# Editing a minibinder against a peptidase C39-like protein

The starting design is a 73-residue minibinder that lays three helices against a bacterial peptidase C39-like domain-containing protein.

Target sequence: MDKWIKYNPNPKERRVGDCAIRACCKATGRTWNEVFDDLVQIAYRQKDVLSANKVWGEYLADNGYVRYEPDYPMDVYKFCCNFPHGTYVLGLDGHVVTVVDGRFYDTWDSSGKSVIYFWERG

Starting binder: QRILSPEQEENRKLLKKYLFQQQYKILVEEEGEELDEEEEEDIYEIVEDIVNYLEKKLSGEEFQEYVEFLINQ

Modelled complex:
Amino acid sequence: MDKWIKYNPNPKERRVGDCAIRACCKATGRTWNEVFDDLVQIAYRQKDVLSANKVWGEYLADNGYVRYEPDYPMDVYKFCCNFPHGTYVLGLDGHVVTVVDGRFYDTWDSSGKSVIYFWERG
Amino acid sequence: QRILSPEQEENRKLLKKYLFQQQYKILVEEEGEELDEEEEEDIYEIVEDIVNYLEKKLSGEEFQEYVEFLINQ
């Protein structure tokens, strides 16, 4: 569990279903409000919700990230071990989390979640 | 003060219900169990923020279009 950094950029420090906003905040260095504004506008244009993979995925692509699939099955913990440098946004089943220099930033310990795909900062 | 037509009030209510369900699903998946009242209240708060943001940013027609698309999926 030494890979987890507790992180919640929500200005009210509440725990809500804002994992896409949280991950994008860490991935871009922008505030929760700035990411919220951008994601909601993309969501409206795509006719979806801000938590939809294609919505926050477009946001990441606009911010210089490129999507890959892992070479073999791994969870968040193993990803952190295998990628000790750089910034990545991990698509998990029903969740998303940002990894920076081998540590994942989340409100809960998501280390056991399987990595389906990931975005790498280009 | 803003006064909503019956149709506008219904659309607002439907959007809030839809967004609440999406938020609830996300948090139940993260926690592995049903949410308590405090967690539900936090969800209602962010849902209200999203709806208010959309009402401020979108025209009435754009808002209605968005709601109709989401609820007719």

Binder helix 1 runs past the target loop containing Arg15, Val16 and Gly17, and reaches target His95 and Trp108. Helix 2 offers acidic side chains to target Lys12 and Arg14, and largely nonpolar ones to the target helix bearing Trp32, Phe36 and Val40. Helix 3 rests against target Tyr44, Lys47 and Asp48.

All structures and effects on binding here come from computation, not experiment. Each mutant is built on and compared with the reference, the best design so far.

## Ile50Phe

What happens when binder Ile50, in helix 2, becomes aromatic?

Result: Ile50Phe is predicted to be severely damaging. Isoleucine rests against target Phe36, whereas the mutant cannot be placed reliably on the target. The ring may be too bulky for this space.

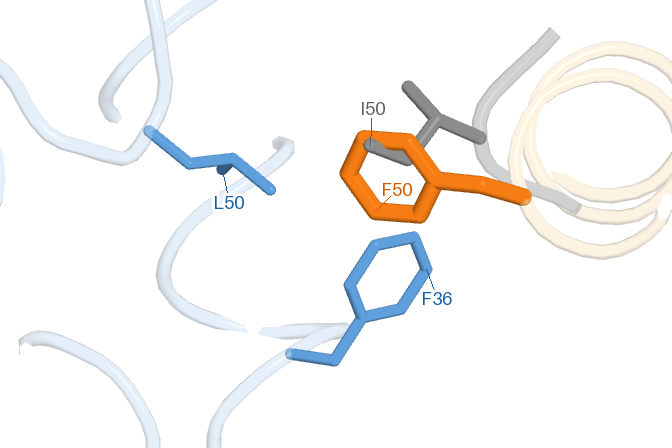
Ile50Phe beside target Phe36 and Leu50, with the old side chain gray, the new one orange and target residues blue. These views use one predicted model apiece and draw its polar contacts as dashes; some don't hold up in repeat predictions, and the text doesn't count them.

## Tyr18Phe and Glu65Val

How does the binder fare with one hydroxyl and one acid fewer?

Result: With Tyr18Phe and Glu65Val, it is predicted to bind far worse. Binder Tyr18 touches target Val49, and Glu65 forms a salt bridge with target Lys47 that valine cannot make. No dependable arrangement emerges, and either edit could be responsible.

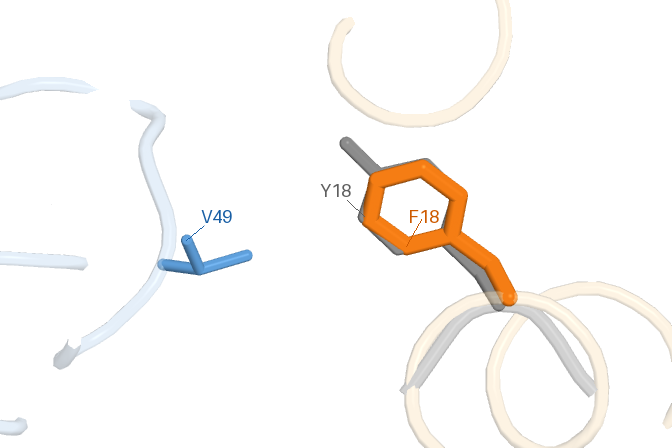
Tyr18Phe beside target Val49.

## Leu19Met and Glu45Pro

What follows from methionine in helix 1 and proline in helix 2?

Result: Leu19Met with Glu45Pro makes the modelled interaction much weaker. Binder Leu19 only grazes target Val49, while Glu45 pairs with target Lys12 and Arg14. The mutant's placement is uncertain. Proline plausibly disrupts the helix, though its effect is not isolated.

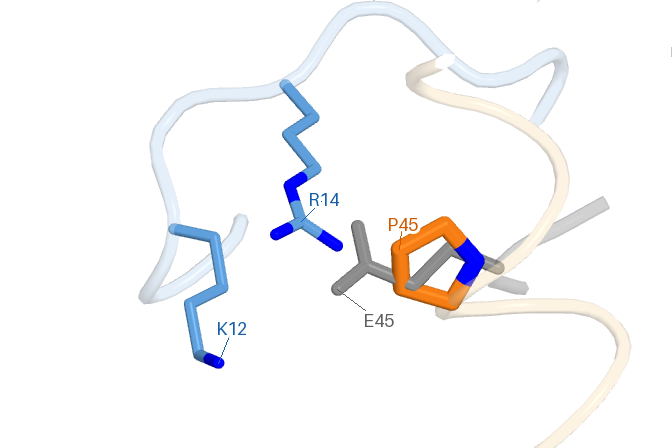
Glu45Pro beside target Lys12 and Arg14.

## Gln23Arg and Ile26Leu

How do arginine and leucine suit the region around target Gly17?

Result: Gln23Arg with Ile26Leu is predicted to be damaging. Arginine keeps glutamine's hydrogen bond to the target Gly17 backbone and adds one to Val16, while leucine, like isoleucine, touches Gly17. However, binder Leu27 loses contact with both target residues, suggesting a poorer fit along the loop.

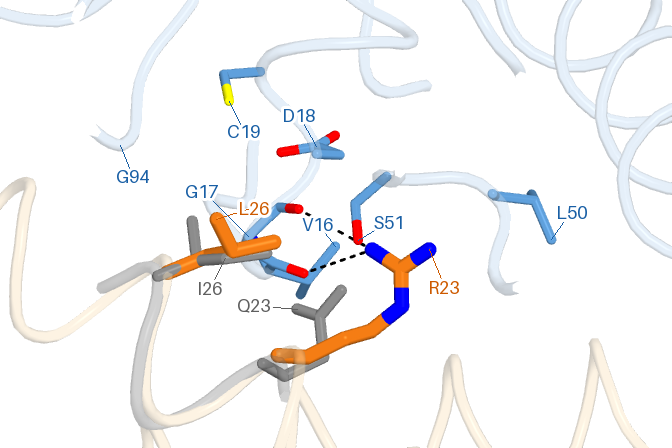
Gln23Arg and Ile26Leu near target Val16, Gly17 and Asp18.

## Glu45Leu

What if a nonpolar side chain replaces the acid at binder position 45?

Result: Glu45Leu is predicted to be advantageous, and this mutant becomes the reference. Leucine gives up the salt bridges to target Lys12 and Arg14 but still lies against Arg14. Binder Glu30 also loses its bridge to target Arg15. These losses do not explain the gain; perhaps leucine suits both the helix and arginine's hydrocarbon stem.

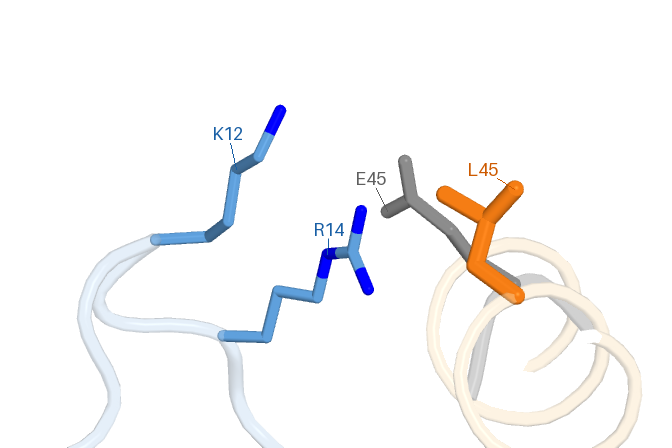
Glu45Leu beside target Lys12 and Arg14.

## Glu30Tyr and Leu58Asp

What comes of removing an acid from helix 1 and adding one to a loop?

Result: Predicted binding is far worse with Glu30Tyr and Leu58Asp. Binder Glu30 hydrogen-bonds to target His95 and touches Trp108, while Leu58 meets target Tyr44. The mutant has no convincing placement, possibly because tyrosine crowds the first site or aspartate removes nonpolar contact at the second.

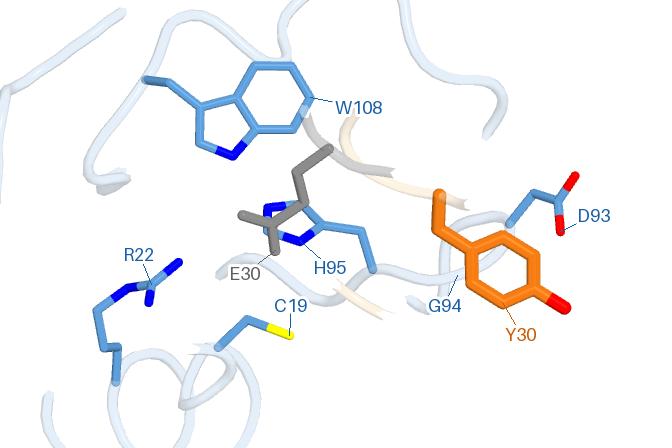
Glu30Tyr, laid onto the reference's pose, near target His95 and Trp108.

## Glu39Asp

Does the length of the acid at binder position 39 matter?

Result: The modelled interaction gets weaker with Glu39Asp. Both acids pair with target Arg15, but binder Glu30 trades target His95 and Trp108 for Gly94 and Lys113, and binder Glu31 meets Trp108 instead. That rearrangement may be the cost.

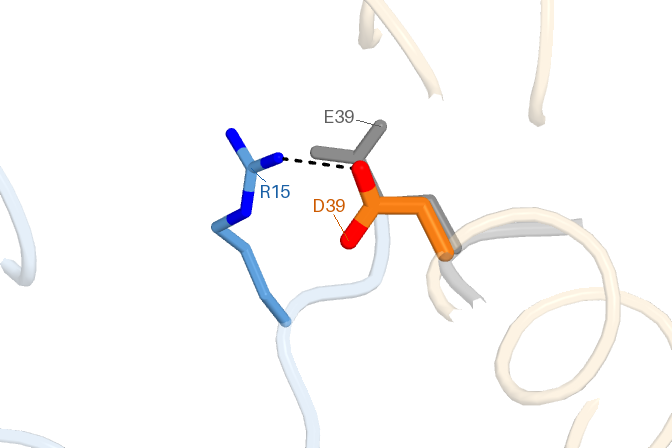
Glu39Asp beside target Arg15.

## Leu19Phe

What does a larger side chain do at the edge of the interface?

Result: Leu19Phe is predicted to be highly damaging. Leucine brushes target Val49, whereas phenylalanine finds no lasting partner. Binder Glu30 lets go of target His95 and Trp108 as nearby acids gain contacts, hinting at a shifted helix. The size of the loss remains unexplained.

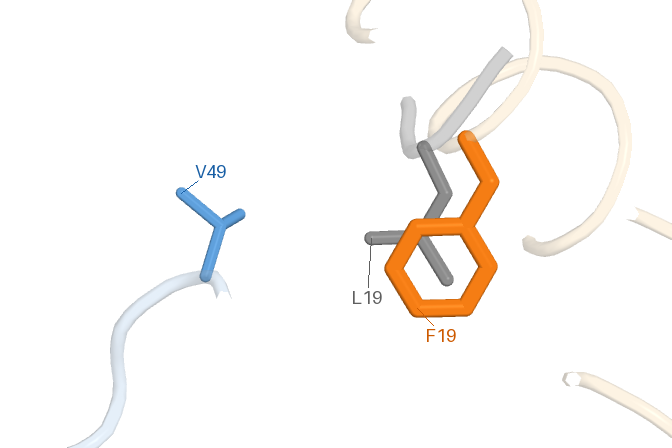
Leu19Phe beside target Val49.

## Glu31Ala

What happens when binder Glu31 is trimmed to a methyl group?

Result: Glu31Ala is predicted to bind worse. The glutamate's salt bridge to target Arg15 disappears, and alanine makes no persistent contact. Binder Glu30 picks up a bridge to Arg15, apparently without making up the difference.

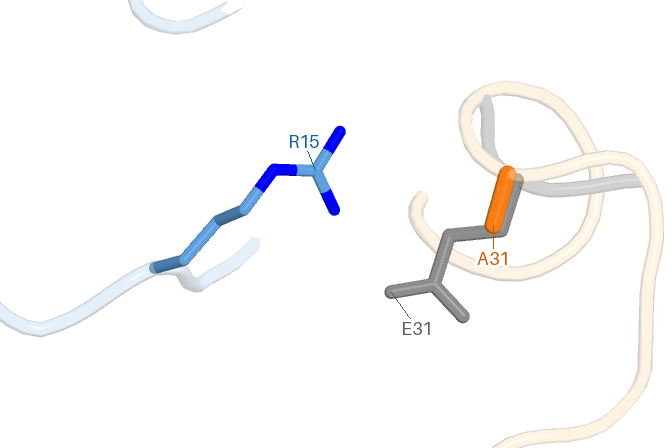
Glu31Ala beside target Arg15.

## Tyr66Phe and Leu70Met

How does helix 3 respond to two conservative edits?

Result: Tyr66Phe with Leu70Met greatly weakens the modelled interaction. Binder Tyr66 lies against target Tyr44 and Lys47 and hydrogen-bonds to the backbone of target Asp48, a residue binder Leu70 also touches. The mutant's position is unresolved. Losing the hydroxyl is a plausible cause, but methionine could contribute.

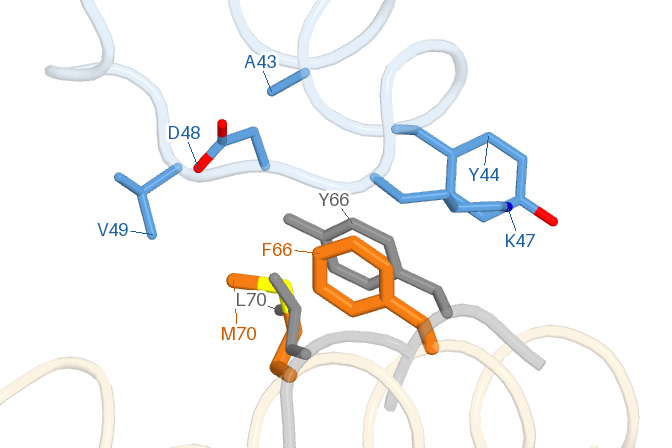
Tyr66Phe and Leu70Met near target Tyr44, Lys47 and Asp48.

## Glu30Lys

What does reversing the charge at binder position 30 do?

Result: Glu30Lys is predicted to be damaging. Lysine keeps the contact with target Trp108 but loses the hydrogen bond to His95. A positive charge probably also sits less comfortably near target Arg15, even though binder Glu38 now pairs with that arginine.

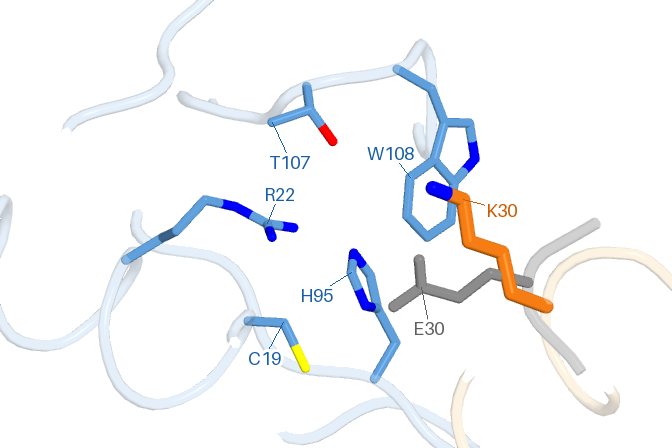
Glu30Lys near target Arg22, His95 and Trp108.

## Tyr53Phe

What is the effect of removing the hydroxyl from binder Tyr53?

Result: Tyr53Phe is predicted to bind far better and joins Glu45Leu in the reference. The ring still covers target Phe36, Asp37, Val40 and Gln41, although the hydrogen bond to Gln41 is gone. Binder Ile50 now reaches target Val40, and binder Glu30 regains its bridge to target Arg15. The plain ring may let the helices settle together more snugly.

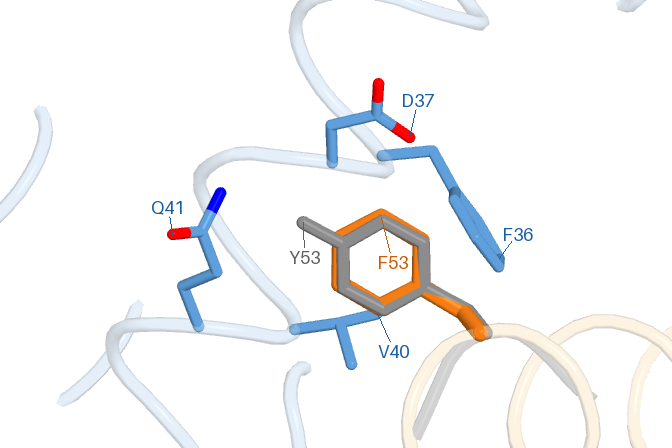
Tyr53Phe beside target Phe36, Asp37, Val40 and Gln41.

## Ile50Val

How does a smaller side chain fare at binder position 50?

Result: With Ile50Val, the modelled interaction gets much weaker. Isoleucine touches target Phe36, Val40 and Leu50, but valine reaches only Phe36. Binder Glu30 also loses target Arg15, His95 and Trp108. Together with the phenylalanine mutant, this suggests a space closely matched to isoleucine.

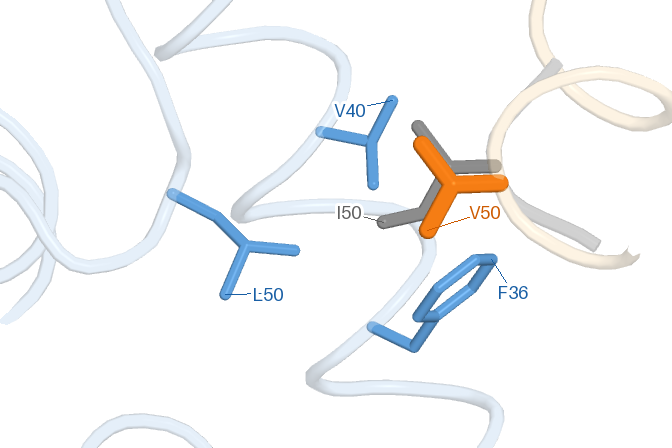
Ile50Val beside target Phe36, Val40 and Leu50.

## Asp42Val

What if another acid in helix 2 turns nonpolar?

Result: Asp42Val is predicted to be very damaging. Binder Asp42 lies against target Arg14 and forms a salt bridge with it, while the mutant yields no trustworthy complex. Valine branches close to the backbone, which may suit this helical site poorly, quite apart from the lost charge.

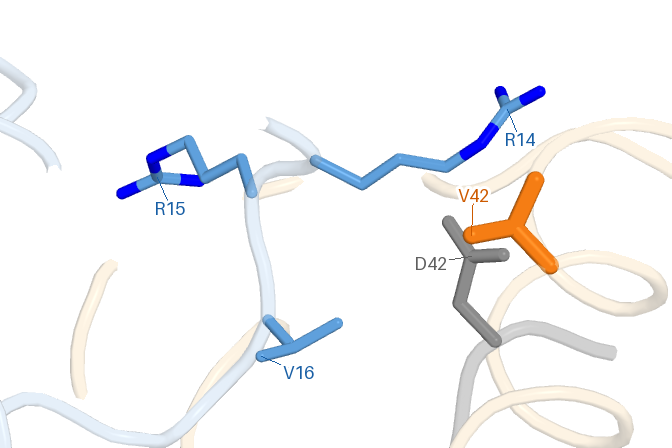
Asp42Val beside target Arg14, Arg15 and Val16.

## Ile46Phe and Glu62Gln

What do a ring in helix 2 and an amide in helix 3 do together?

Result: The modelled interaction gets stronger with Ile46Phe and Glu62Gln, and both enter the reference. Phenylalanine keeps isoleucine's contacts with target Val16 and Trp32 and adds Ile21 and Phe36. Binder position 62 only skims target Tyr44 either way. The salt bridge to target Arg14 passes from binder Asp42 to Asp49. Fuller nonpolar packing is a likely explanation, but the edits are not tested separately.

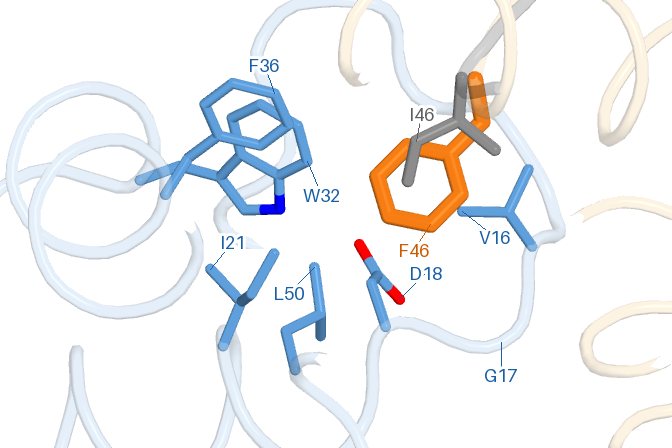
Ile46Phe among target Val16, Ile21, Trp32 and Phe36.

## Asp42Ala

How does alanine fare at binder position 42?

Result: Asp42Ala is predicted to be tolerated, with about the same binding, so the reference stays. Alanine still touches target Arg14, but aspartate's hydrogen bond to the target Arg15 backbone goes, as does binder Asp49's bridge to Arg14. Valine's problem may therefore be shape, although it is tested in a different reference.

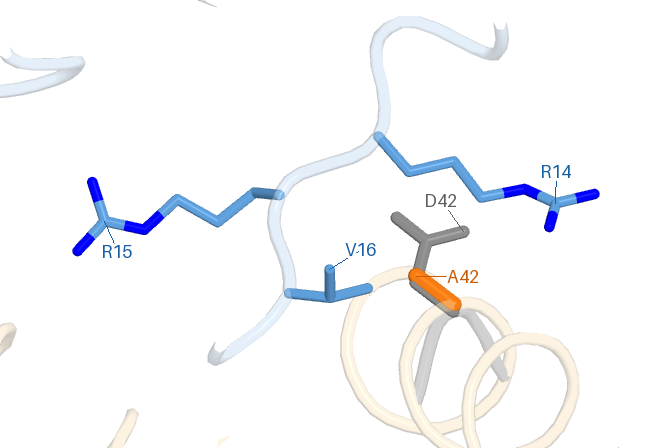
Asp42Ala beside target Arg14, Arg15 and Val16.

## Gln8Glu

Does a negative charge early in helix 1 make a difference?

Result: Gln8Glu leaves predicted binding essentially unchanged and is not kept. Neither side chain has a lasting contact with the target.

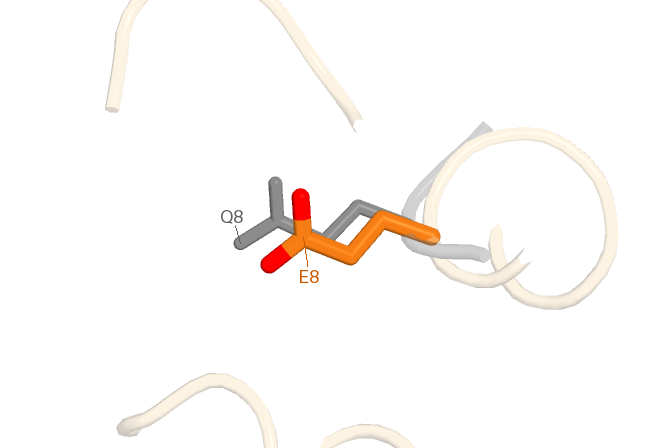
Gln8Glu, with no target residue close enough to draw.

## Leu35Ile

What happens when the branch point of a binder loop side chain moves?

Result: Leu35Ile is predicted to be neutral, and the reference stands. Neither leucine nor isoleucine engages the target consistently from this loop.

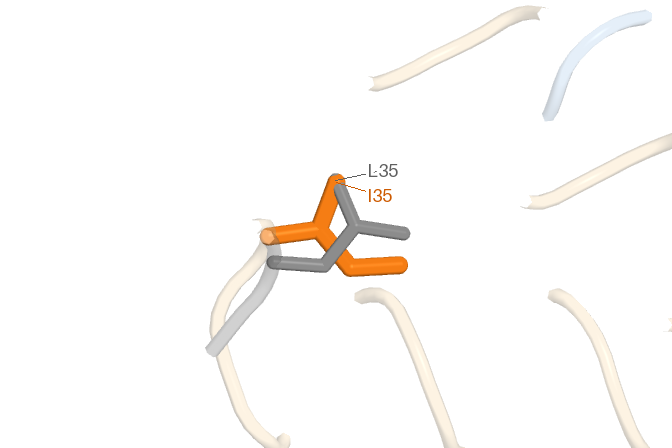
Leu35Ile, with no target residue near enough to show.

## What the target wants from a binder

The best design carries Glu45Leu, Ile46Phe, Tyr53Phe and Glu62Gln. It is predicted to bind far better than the starting design, with a confidently modelled interface.

Final binder: QRILSPEQEENRKLLKKYLFQQQYKILVEEEGEELDEEEEEDIYLFVEDIVNFLEKKLSGEQFQEYVEFLINQ

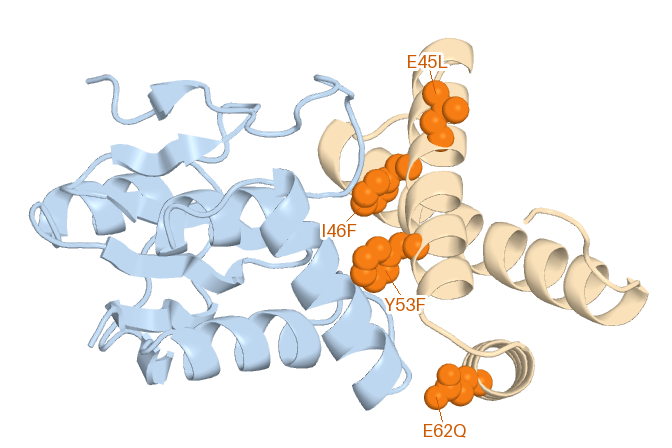
The final complex, with the target pale blue, the binder pale orange and side chains that differ from the start as orange spheres.

The predictions favor a closely fitted nonpolar face on binder helix 2, centered on target Phe36. That means isoleucine at position 50, phenylalanine over tyrosine at 53, and probably phenylalanine at 46. Beside target Arg14, leucine is preferred to glutamate at binder position 45, while position 42 accepts aspartate or alanine.

Around this core, the predictions favor glutamates at binder positions 30, 31 and 39 near target Arg15, with Glu30 also reaching target His95 and Trp108. They support keeping binder Tyr66 and its hydrogen bond to the target Asp48 backbone, though that evidence comes from paired edits.

On the binder, the predictions argue against resizing Ile50, putting phenylalanine at 19, lysine at 30 or valine at 42, and probably against proline within helix 2. Polar contacts are best judged individually, since modelled binding can improve when a salt bridge or hydrogen bond gives way to a well-fitting nonpolar side chain.